A phenylalanine in a loop, with a tyrosine next to it, marks the largely aromatic site addressed here. The target is a sporulation initiation factor Spo0A C-terminal domain-containing protein from Oscillospiraceae, and the binder is an antibody Fv.

Target sequence: MDVTCEIEKNRQAEVVLACLGIARRYQGWRYIKTALEWALAGWEPDREVFIRLGVTYRVSAASVKQSVSRALWQARVHRPEELAYMTFYVDGTPNRTRRQLCALCTWLRAFEPVCVGNGVFRWRLRE

Starting design: VH: EVQLVESGGGLVQPGGSLRLSCAASGYTFLYYWMHWVRQAPGKGLEWVGYNVAVSGATNYNEKFKGRFTISSDKSKNTAYLQMNSLRAEDTAVYYCSRRDFFDYRDYWGQGTLVTVSS VL: DIQMTQSPSSLSASVGDRVTITCRASQAIGSRLAWYQQKPGKAPKLLIYSASSLQTGVPSRFSGSGSGTDFTLTISSLQPEDFATYYCQEHYLGILTFGQGTKVEIK

The predicted pose of the binder on its target:
Amino acid sequence: MDVTCEIEKNRQAEVVLACLGIARRYQGWRYIKTALEWALAGWEPDREVFIRLGVTYRVSAASVKQSVSRALWQARVHRPEELAYMTFYVDGTPNRTRRQLCALCTWLRAFEPVCVGNGVFRWRLRE
Amino acid sequence: EVQLVESGGGLVQPGGSLRLSCAASGYTFLYYWMHWVRQAPGKGLEWVGYNVAVSGATNYNEKFKGRFTISSDKSKNTAYLQMNSLRAEDTAVYYCSRRDFFDYRDYWGQGTLVTVSS
Amino acid sequence: DIQMTQSPSSLSASVGDRVTITCRASQAIGSRLAWYQQKPGKAPKLLIYSASSLQTGVPSRFSGSGSGTDFTLTISSLQPEDFATYYCQEHYLGILTFGQGTKVEIK
Repeated sequence: MDVTCEIEKNRQAEVVLACLGIARRYQGWRYIKTALEWALAGWEPDREVFIRLGVTYRVSAASVKQSVSRALWQARVHRPEELAYMTFYVDGTPNRTRRQLCALCTWLRAFEPVCVGNGVFRWRLRE
Repeated sequence: EVQLVESGGGLVQPGGSLRLSCAASGYTFLYYWMHWVRQAPGKGLEWVGYNVAVSGATNYNEKFKGRFTISSDKSKNTAYLQMNSLRAEDTAVYYCSRRDFFDYRDYWGQGTLVTVSS
Repeated sequence: DIQMTQSPSSLSASVGDRVTITCRASQAIGSRLAWYQQKPGKAPKLLIYSASSLQTGVPSRFSGSGSGTDFTLTISSLQPEDFATYYCQEHYLGILTFGQGTKVEIK
């Protein structure tokens, strides 16, 4: 008897970050959230994602990449299985940080979170 | 309904190569594992490796690294297992299996026989 | 790497018997264990996932138990269609490791 509730689209990026256990205190939290929101709005993440974030936040692309890498390392330590499937198993590939961020964006474009009670989320393929 | 159909098996001499195909239908091919599993005659199941089409991610049983390559063609909904430098012990039925990441449903093809013999 | 060892390698049983198959992991794997059934000439079929969760459409006479290193598949009352080979399988981050199999034969 599953009772599911829809999660507002403007909250879904934060659901990804929560499922990965990424703390708000990491600067990478904001960068990842922004990229996920762009993806939901129709932007397909590409090789320039760190440059685009750098322009948006008025920091270097290298600084963006480093901050995202640190946040994803937290996810790898605390939520390794969630990170693995939500990034389509790209860990251990060249350009891992960019590929992981783009893969999270692809995940959220393909799957939507639904609440099944008690703060538990389940993923459902979007129509 | 989900369907997986392997093809490309056959008789090959030692040292030869074969490319197996796994044609998928009935689901969104991009977002799930495609595993390859083999079974030698009268023997147990042995994991070969996987590919995830959307990311290009692959992983292999160390036993096969350097000889076997797993890939996919997203436009054809097809996964591939390229086998090189084949040996008699590679004789087996090769299965592809699609597996969900988070609800453990899986689907298997019928298998394709590879025979490596002089 | 994790080794999965099944016991017994084979057994003979009659219809109606209670059958127990064990699987031991070389190190703790939590509940990351599945059980498969395979009939001759057919692909494996998933019976149990997460050590004890029954897959949809699988008869309730099948049950799984255990956690850590020691796991058990039980068939409470063996039916004619249950004569098959059974495999345990550990999975982690996409890597699959199968036990060697247990063949259940007609006595």

Numbering is sequential along each chain. Binder residues are labelled heavy or light, and all others belong to the target. Every structure and every effect on binding is computed rather than measured.

The phenylalanine is Phe88, surrounded at the start by heavy Tyr31, Val52, Val54, Ser55 and Phe101. Its neighbour Tyr89 meets several binder side chains, including heavy Trp33, while light Tyr92 and Leu93 rest against Glu81. Each round is compared with the parent, the best design so far.

## Round 1: heavy D103N

When heavy D103N is applied, contact with the target is predicted to strengthen. The aspartate in CDR-H3 has no stable partner, whereas the asparagine hydrogen-bonds to the backbone of Trp123, in a strand. An amide can donate a hydrogen bond and a carboxylate cannot, which may explain the gain. Nearby, heavy Phe101 trades Phe88 and Tyr89 for Glu81 and Glu82, heavy Phe102 leaves Phe111, and heavy Trp33 gains Tyr85. This variant becomes the parent.

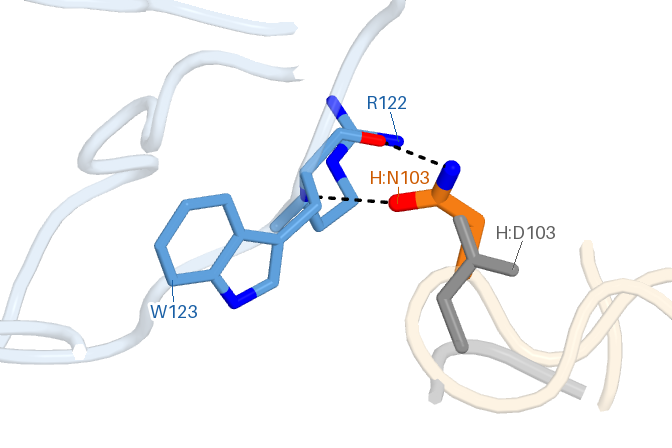
Heavy D103N near Arg122 and Trp123, with the old binder overlaid on the new pose, the old side chain gray, the new one orange and target residues blue. Only one of the repeated predictions is pictured each time, with dashes for its possible hydrogen bonds; the discussion ignores those that don't recur across predictions.

## Round 2: heavy N103R

The predicted binding verdict on heavy N103R is much worse. The parent's asparagine bonds to the Trp123 backbone, but the arginine variant cannot be placed reliably, so its contacts are unknown. A long cation may fit poorly so close to the strand and to Arg122. The asparagine stays.

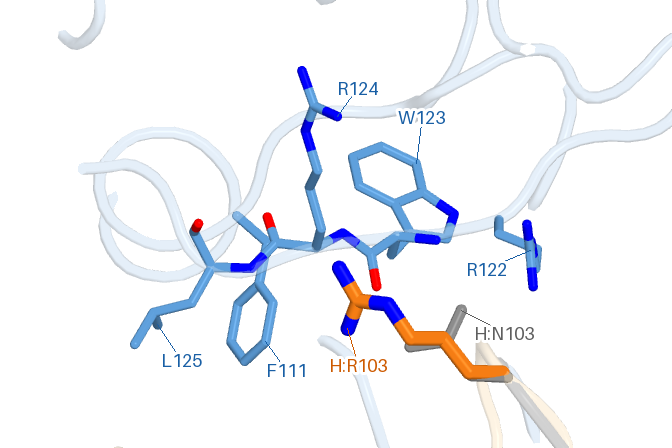
Heavy N103R overlaid on the parent's pose, beside Phe111 and Arg122 through Leu125.

## Round 3: heavy Y31N + light H91Y

Per the model, heavy Y31N + light H91Y probably impairs recognition of the target severely. Heavy Tyr31 in CDR-H1 lies against Phe88, Ala110, Phe111 and Leu125, while light His91 in CDR-L3 only grazes Glu81. The variant yields no trustworthy complex. Removing a ring from that hydrophobic cluster is a plausible cause, although the light swap may contribute. Both are discarded.

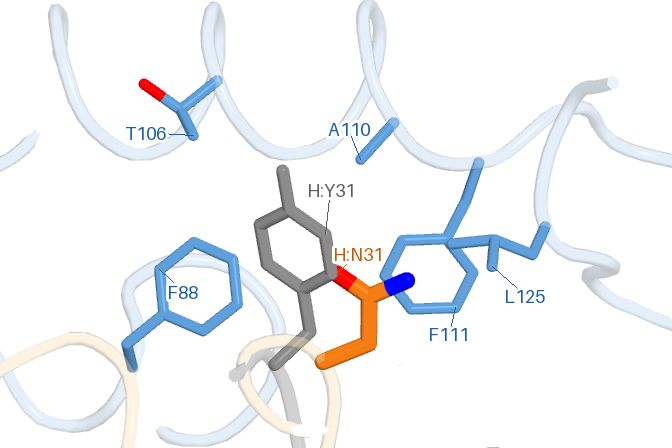
Heavy Y31N overlaid on the parent's pose, among Phe88, Ala110, Phe111 and Leu125.

## Round 4: light Y92R

In essence, light Y92R pushes predicted binding upward. The CDR-L3 tyrosine rests against Glu81, and the arginine only brushes it, so the contacts do not explain the gain. Attraction between opposite charges, which needs no close packing, is one possibility. The swap is carried forward.

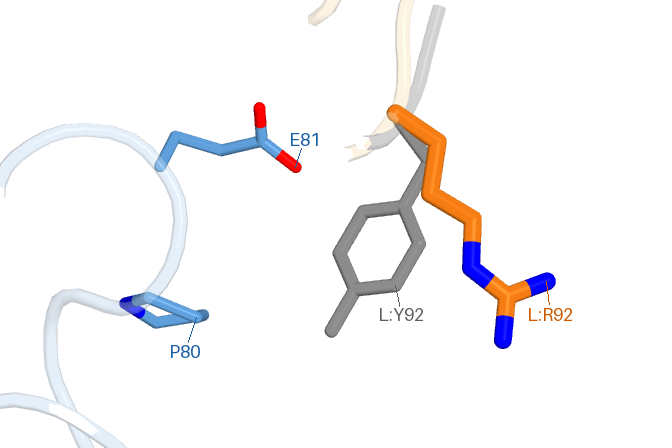
Light Y92R beside Pro80 and Glu81.

## Round 5: heavy V54K + D100V

Following heavy V54K + D100V, the binder is expected to hold the target far more weakly. Lysine in CDR-H2 meets Phe88 as valine did, and heavy position 100 in CDR-H3 still just skims Tyr85, so the contacts offer no explanation. A charge beside Phe88 could be costly, or the aspartate could support its loop's shape. The parent stands.

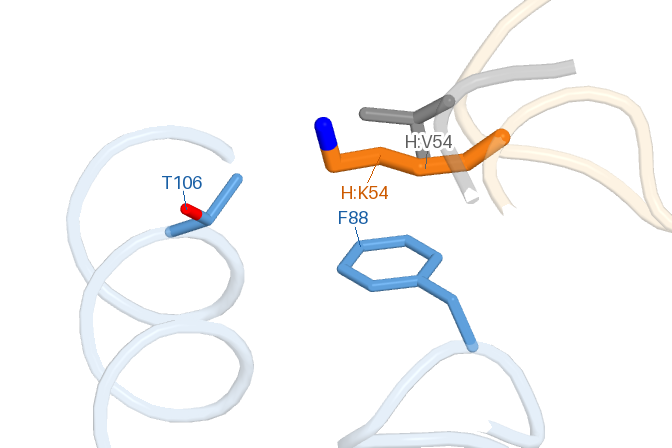
Heavy V54K near Phe88 and Thr106.

## Round 6: heavy Y31F

When heavy Y31F is applied, modelled contact with the target should persist about unchanged. Phenylalanine keeps the tyrosine's partners, Phe88, Ala110, Phe111 and Leu125, suggesting that the ring does the work and the hydroxyl is dispensable. With no clear gain, the parent keeps tyrosine.

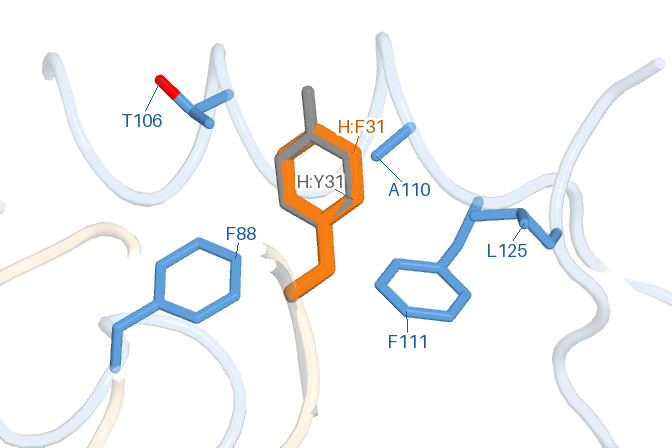
Heavy Y31F among Phe88, Ala110, Phe111 and Leu125.

## Round 7: heavy F102H + light G94T

For heavy F102H + light G94T, the computed verdict is sharply worsened binding. In the parent, heavy Phe102 nestles among Glu82, Tyr85, Met86, Trp107 and Trp123, and light Gly94 in CDR-L3 lies at the fringe of Glu81 and Tyr89. The variant's placement is uncertain. Histidine may be too polar for that mostly hydrophobic pocket, or threonine may strain a loop suited to glycine. Neither is kept.

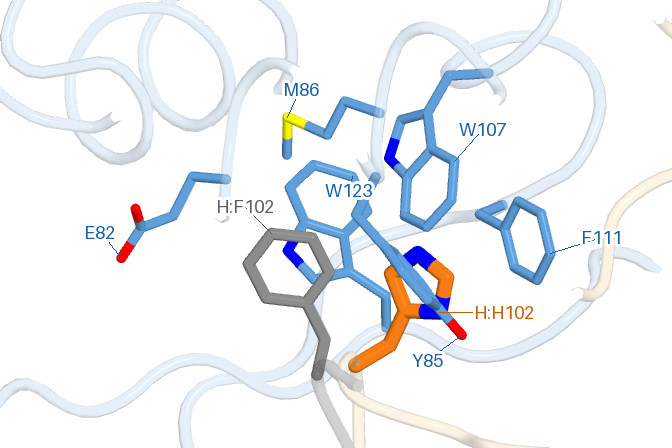
Heavy F102H overlaid on the parent's pose, with Tyr85, Met86, Trp107 and Trp123.

## Round 8: heavy Y32H + N103D

Per the model, heavy Y32H + N103D probably impairs recognition. Heavy Tyr32 in CDR-H1 leans on Phe111, which histidine hardly reaches. Aspartate gives up both the hydrogen bond from the heavy Asn103 backbone to Arg122 and the bond to the Trp123 backbone. Reversing round 1 likely accounts for some of the loss, though the histidine's share is unknown. The parent is retained.

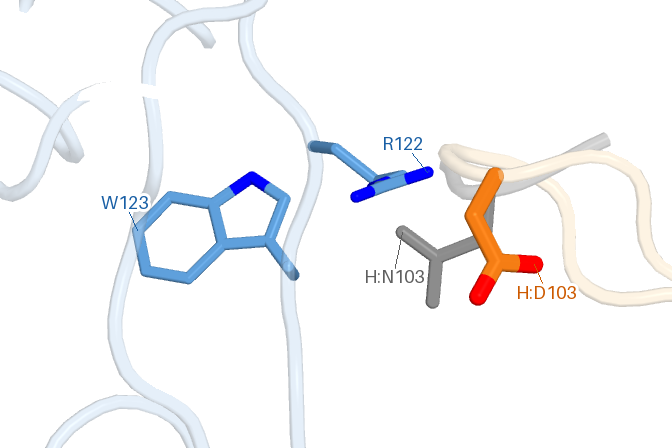
Heavy N103D beside Arg122 and Trp123.

## Round 9: heavy W33L

Heavy W33L moves predicted binding essentially nowhere. The CDR-H1 tryptophan spans Tyr85 and Tyr89, while leucine touches only Tyr89. A smaller hydrophobic side chain thus seems adequate, but it offers no advantage, and tryptophan remains.

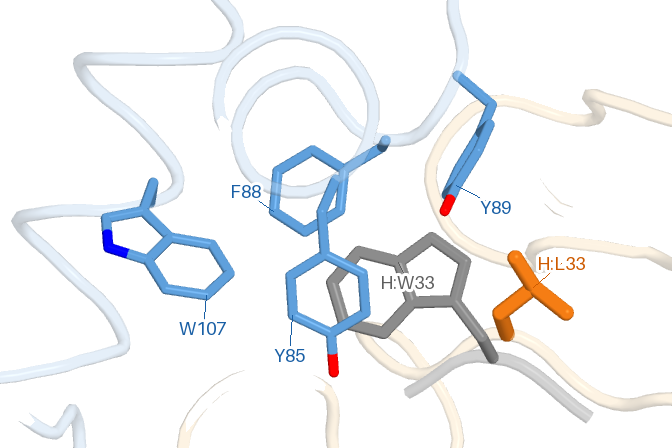
Heavy W33L with Tyr85, Phe88, Tyr89 and Trp107.

## Round 10: heavy Y32I + Y104F

Following heavy Y32I + Y104F, the Fv is predicted to bind more weakly. Isoleucine loses the tyrosine's contact with Phe111, while heavy position 104 in CDR-H3 stays marginally in touch with Arg122. The lost packing is the likelier cause, though the pair cannot establish it. Both swaps are dropped.

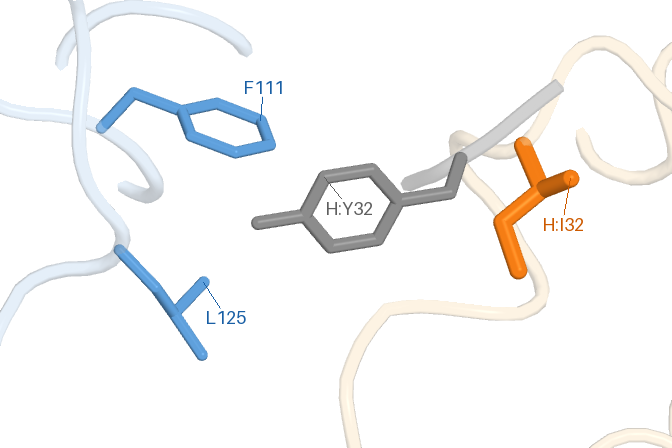
Heavy Y32I near Phe111 and Leu125.

## Round 11: heavy V52L + light Y49F

When heavy V52L + light Y49F is applied, contact with the target is expected to weaken greatly. Heavy Val52 in CDR-H2 sits against Phe88, and light Tyr49, a framework residue, grazes Arg122. No dependable arrangement emerges for the variant. Leucine might crowd Phe88, or the tyrosine hydroxyl might matter near the arginine. The parent stays.

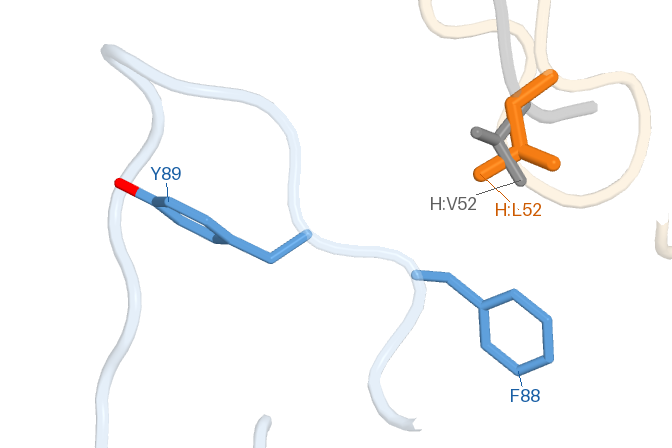
Heavy V52L beside Phe88 and Tyr89.

## Round 12: heavy Y32S

The modelled verdict on heavy Y32S is worsened binding. Serine loses Phe111 and finds no stable replacement. CDR-H3 also shifts, with heavy Phe101 leaving Glu81 and Glu82 for Phe88 and Trp107, and heavy Phe102 losing Glu82. This lone swap, consistent with the histidine and isoleucine variants, suggests that reaching Phe111 takes a large ring. Tyrosine is retained.

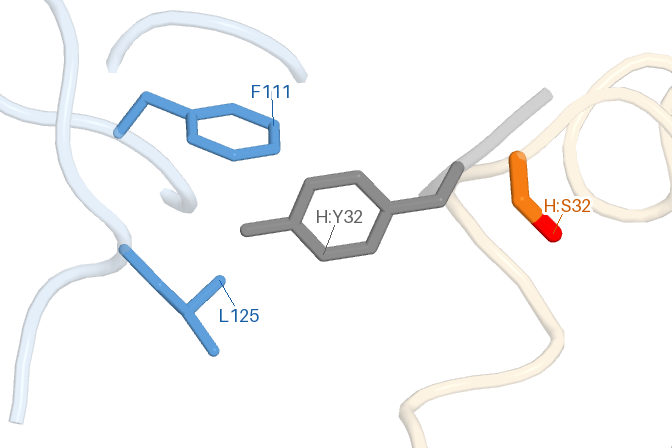
Heavy Y32S near Phe111 and Leu125.

## Round 13: light L93N

Per the model, light L93N probably impairs recognition severely. The CDR-L3 leucine lies against Pro80 and Glu81, and its backbone hydrogen-bonds to Glu81. Asparagine preserves the bond but loses the packing, implying that nonpolar contact with this helix matters. The swap is rejected.

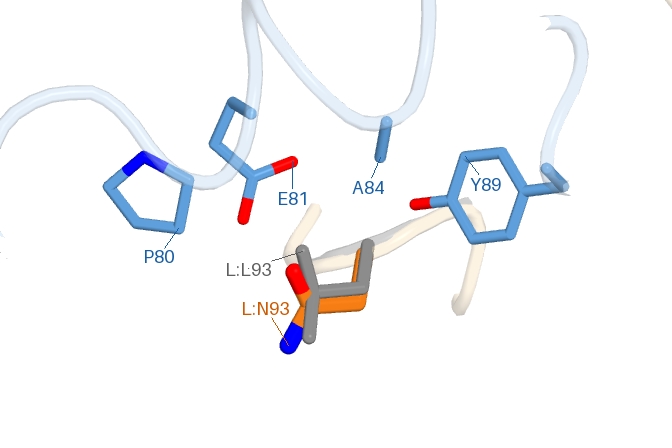
Light L93N with Pro80, Glu81, Ala84 and Tyr89.

## Round 14: heavy Y27A + V54I

Put simply, heavy Y27A + V54I pushes computed binding upward. Heavy position 27 in CDR-H1 has no lasting target contact before or after, and isoleucine meets Phe88 as valine did. Elsewhere, heavy Trp33 gains Ala84 and Val90, light Leu93 gains Val90, and the heavy Phe101 backbone loses a hydrogen bond to Tyr85. Extra nonpolar bulk may seat the target loop better, or alanine may let CDR-H1 settle, so neither swap can take sole credit. Both are carried forward.

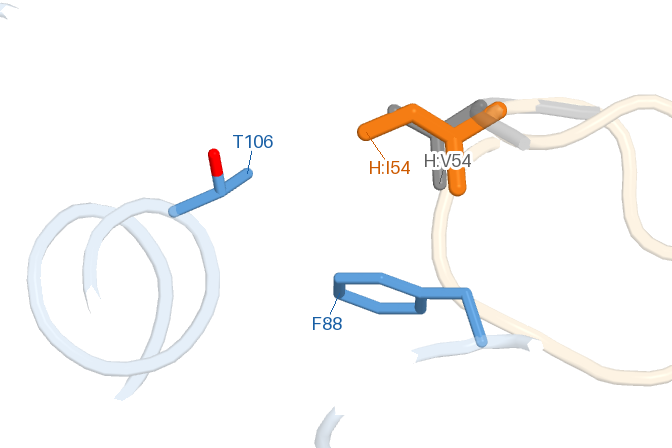
Heavy V54I near Phe88 and Thr106.

## Round 15: heavy Y104L

Following heavy Y104L, the Fv is predicted to bind about as strongly as before. In this parent the tyrosine rests against Arg122. Leucine loses that contact, and a hydrogen bond from light Tyr49 to Arg122 disappears too, so both interactions appear to add little. The parent is unchanged.

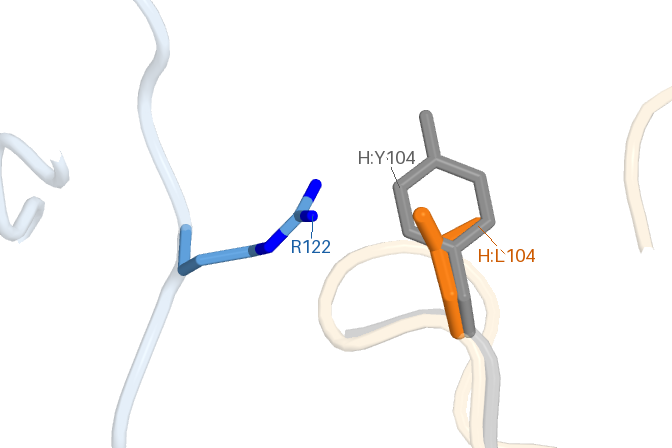
Heavy Y104L beside Arg122.

## What the target wants

The best design comes from round 14 and carries heavy Y27A + V54I + D103N with light Y92R. Its predicted binding is far better than that of the starting design, and its interface is modelled with confidence.

Final design: VH: EVQLVESGGGLVQPGGSLRLSCAASGATFLYYWMHWVRQAPGKGLEWVGYNVAISGATNYNEKFKGRFTISSDKSKNTAYLQMNSLRAEDTAVYYCSRRDFFNYRDYWGQGTLVTVSS VL: DIQMTQSPSSLSASVGDRVTITCRASQAIGSRLAWYQQKPGKAPKLLIYSASSLQTGVPSRFSGSGSGTDFTLTISSLQPEDFATYYCQEHRLGILTFGQGTKVEIK

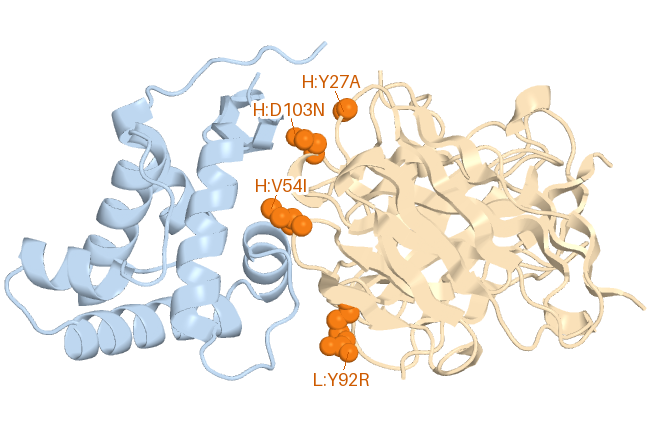
The whole final complex, with the target pale blue, the binder pale orange and side chains that differ from the start as orange spheres.

The predictions favor hydrophobic coverage of the target's aromatic surface. That means tyrosine or phenylalanine at heavy 31 against Phe88 and Phe111, tyrosine at heavy 32 to reach Phe111, and tryptophan or leucine at heavy 33 against Tyr89. On evidence from paired swaps only, they also favor valine at heavy 52 and isoleucine or valine at heavy 54 beside Phe88, with phenylalanine at heavy 102 in the pocket by Met86 and Trp107.

Around this core, they favor asparagine at heavy 103 to bond with the Trp123 backbone, leucine at light 93 against Pro80, and arginine at light 92 near Glu81. Heavy 104 is more forgiving, accepting leucine in place of tyrosine.

The clearest choices to avoid are aspartate or arginine at heavy 103 and small polar side chains at heavy 32 or light 93. Polar replacements at heavy 31, 54 and 102, and leucine at heavy 52, are also suspect, although each is tested only alongside another swap.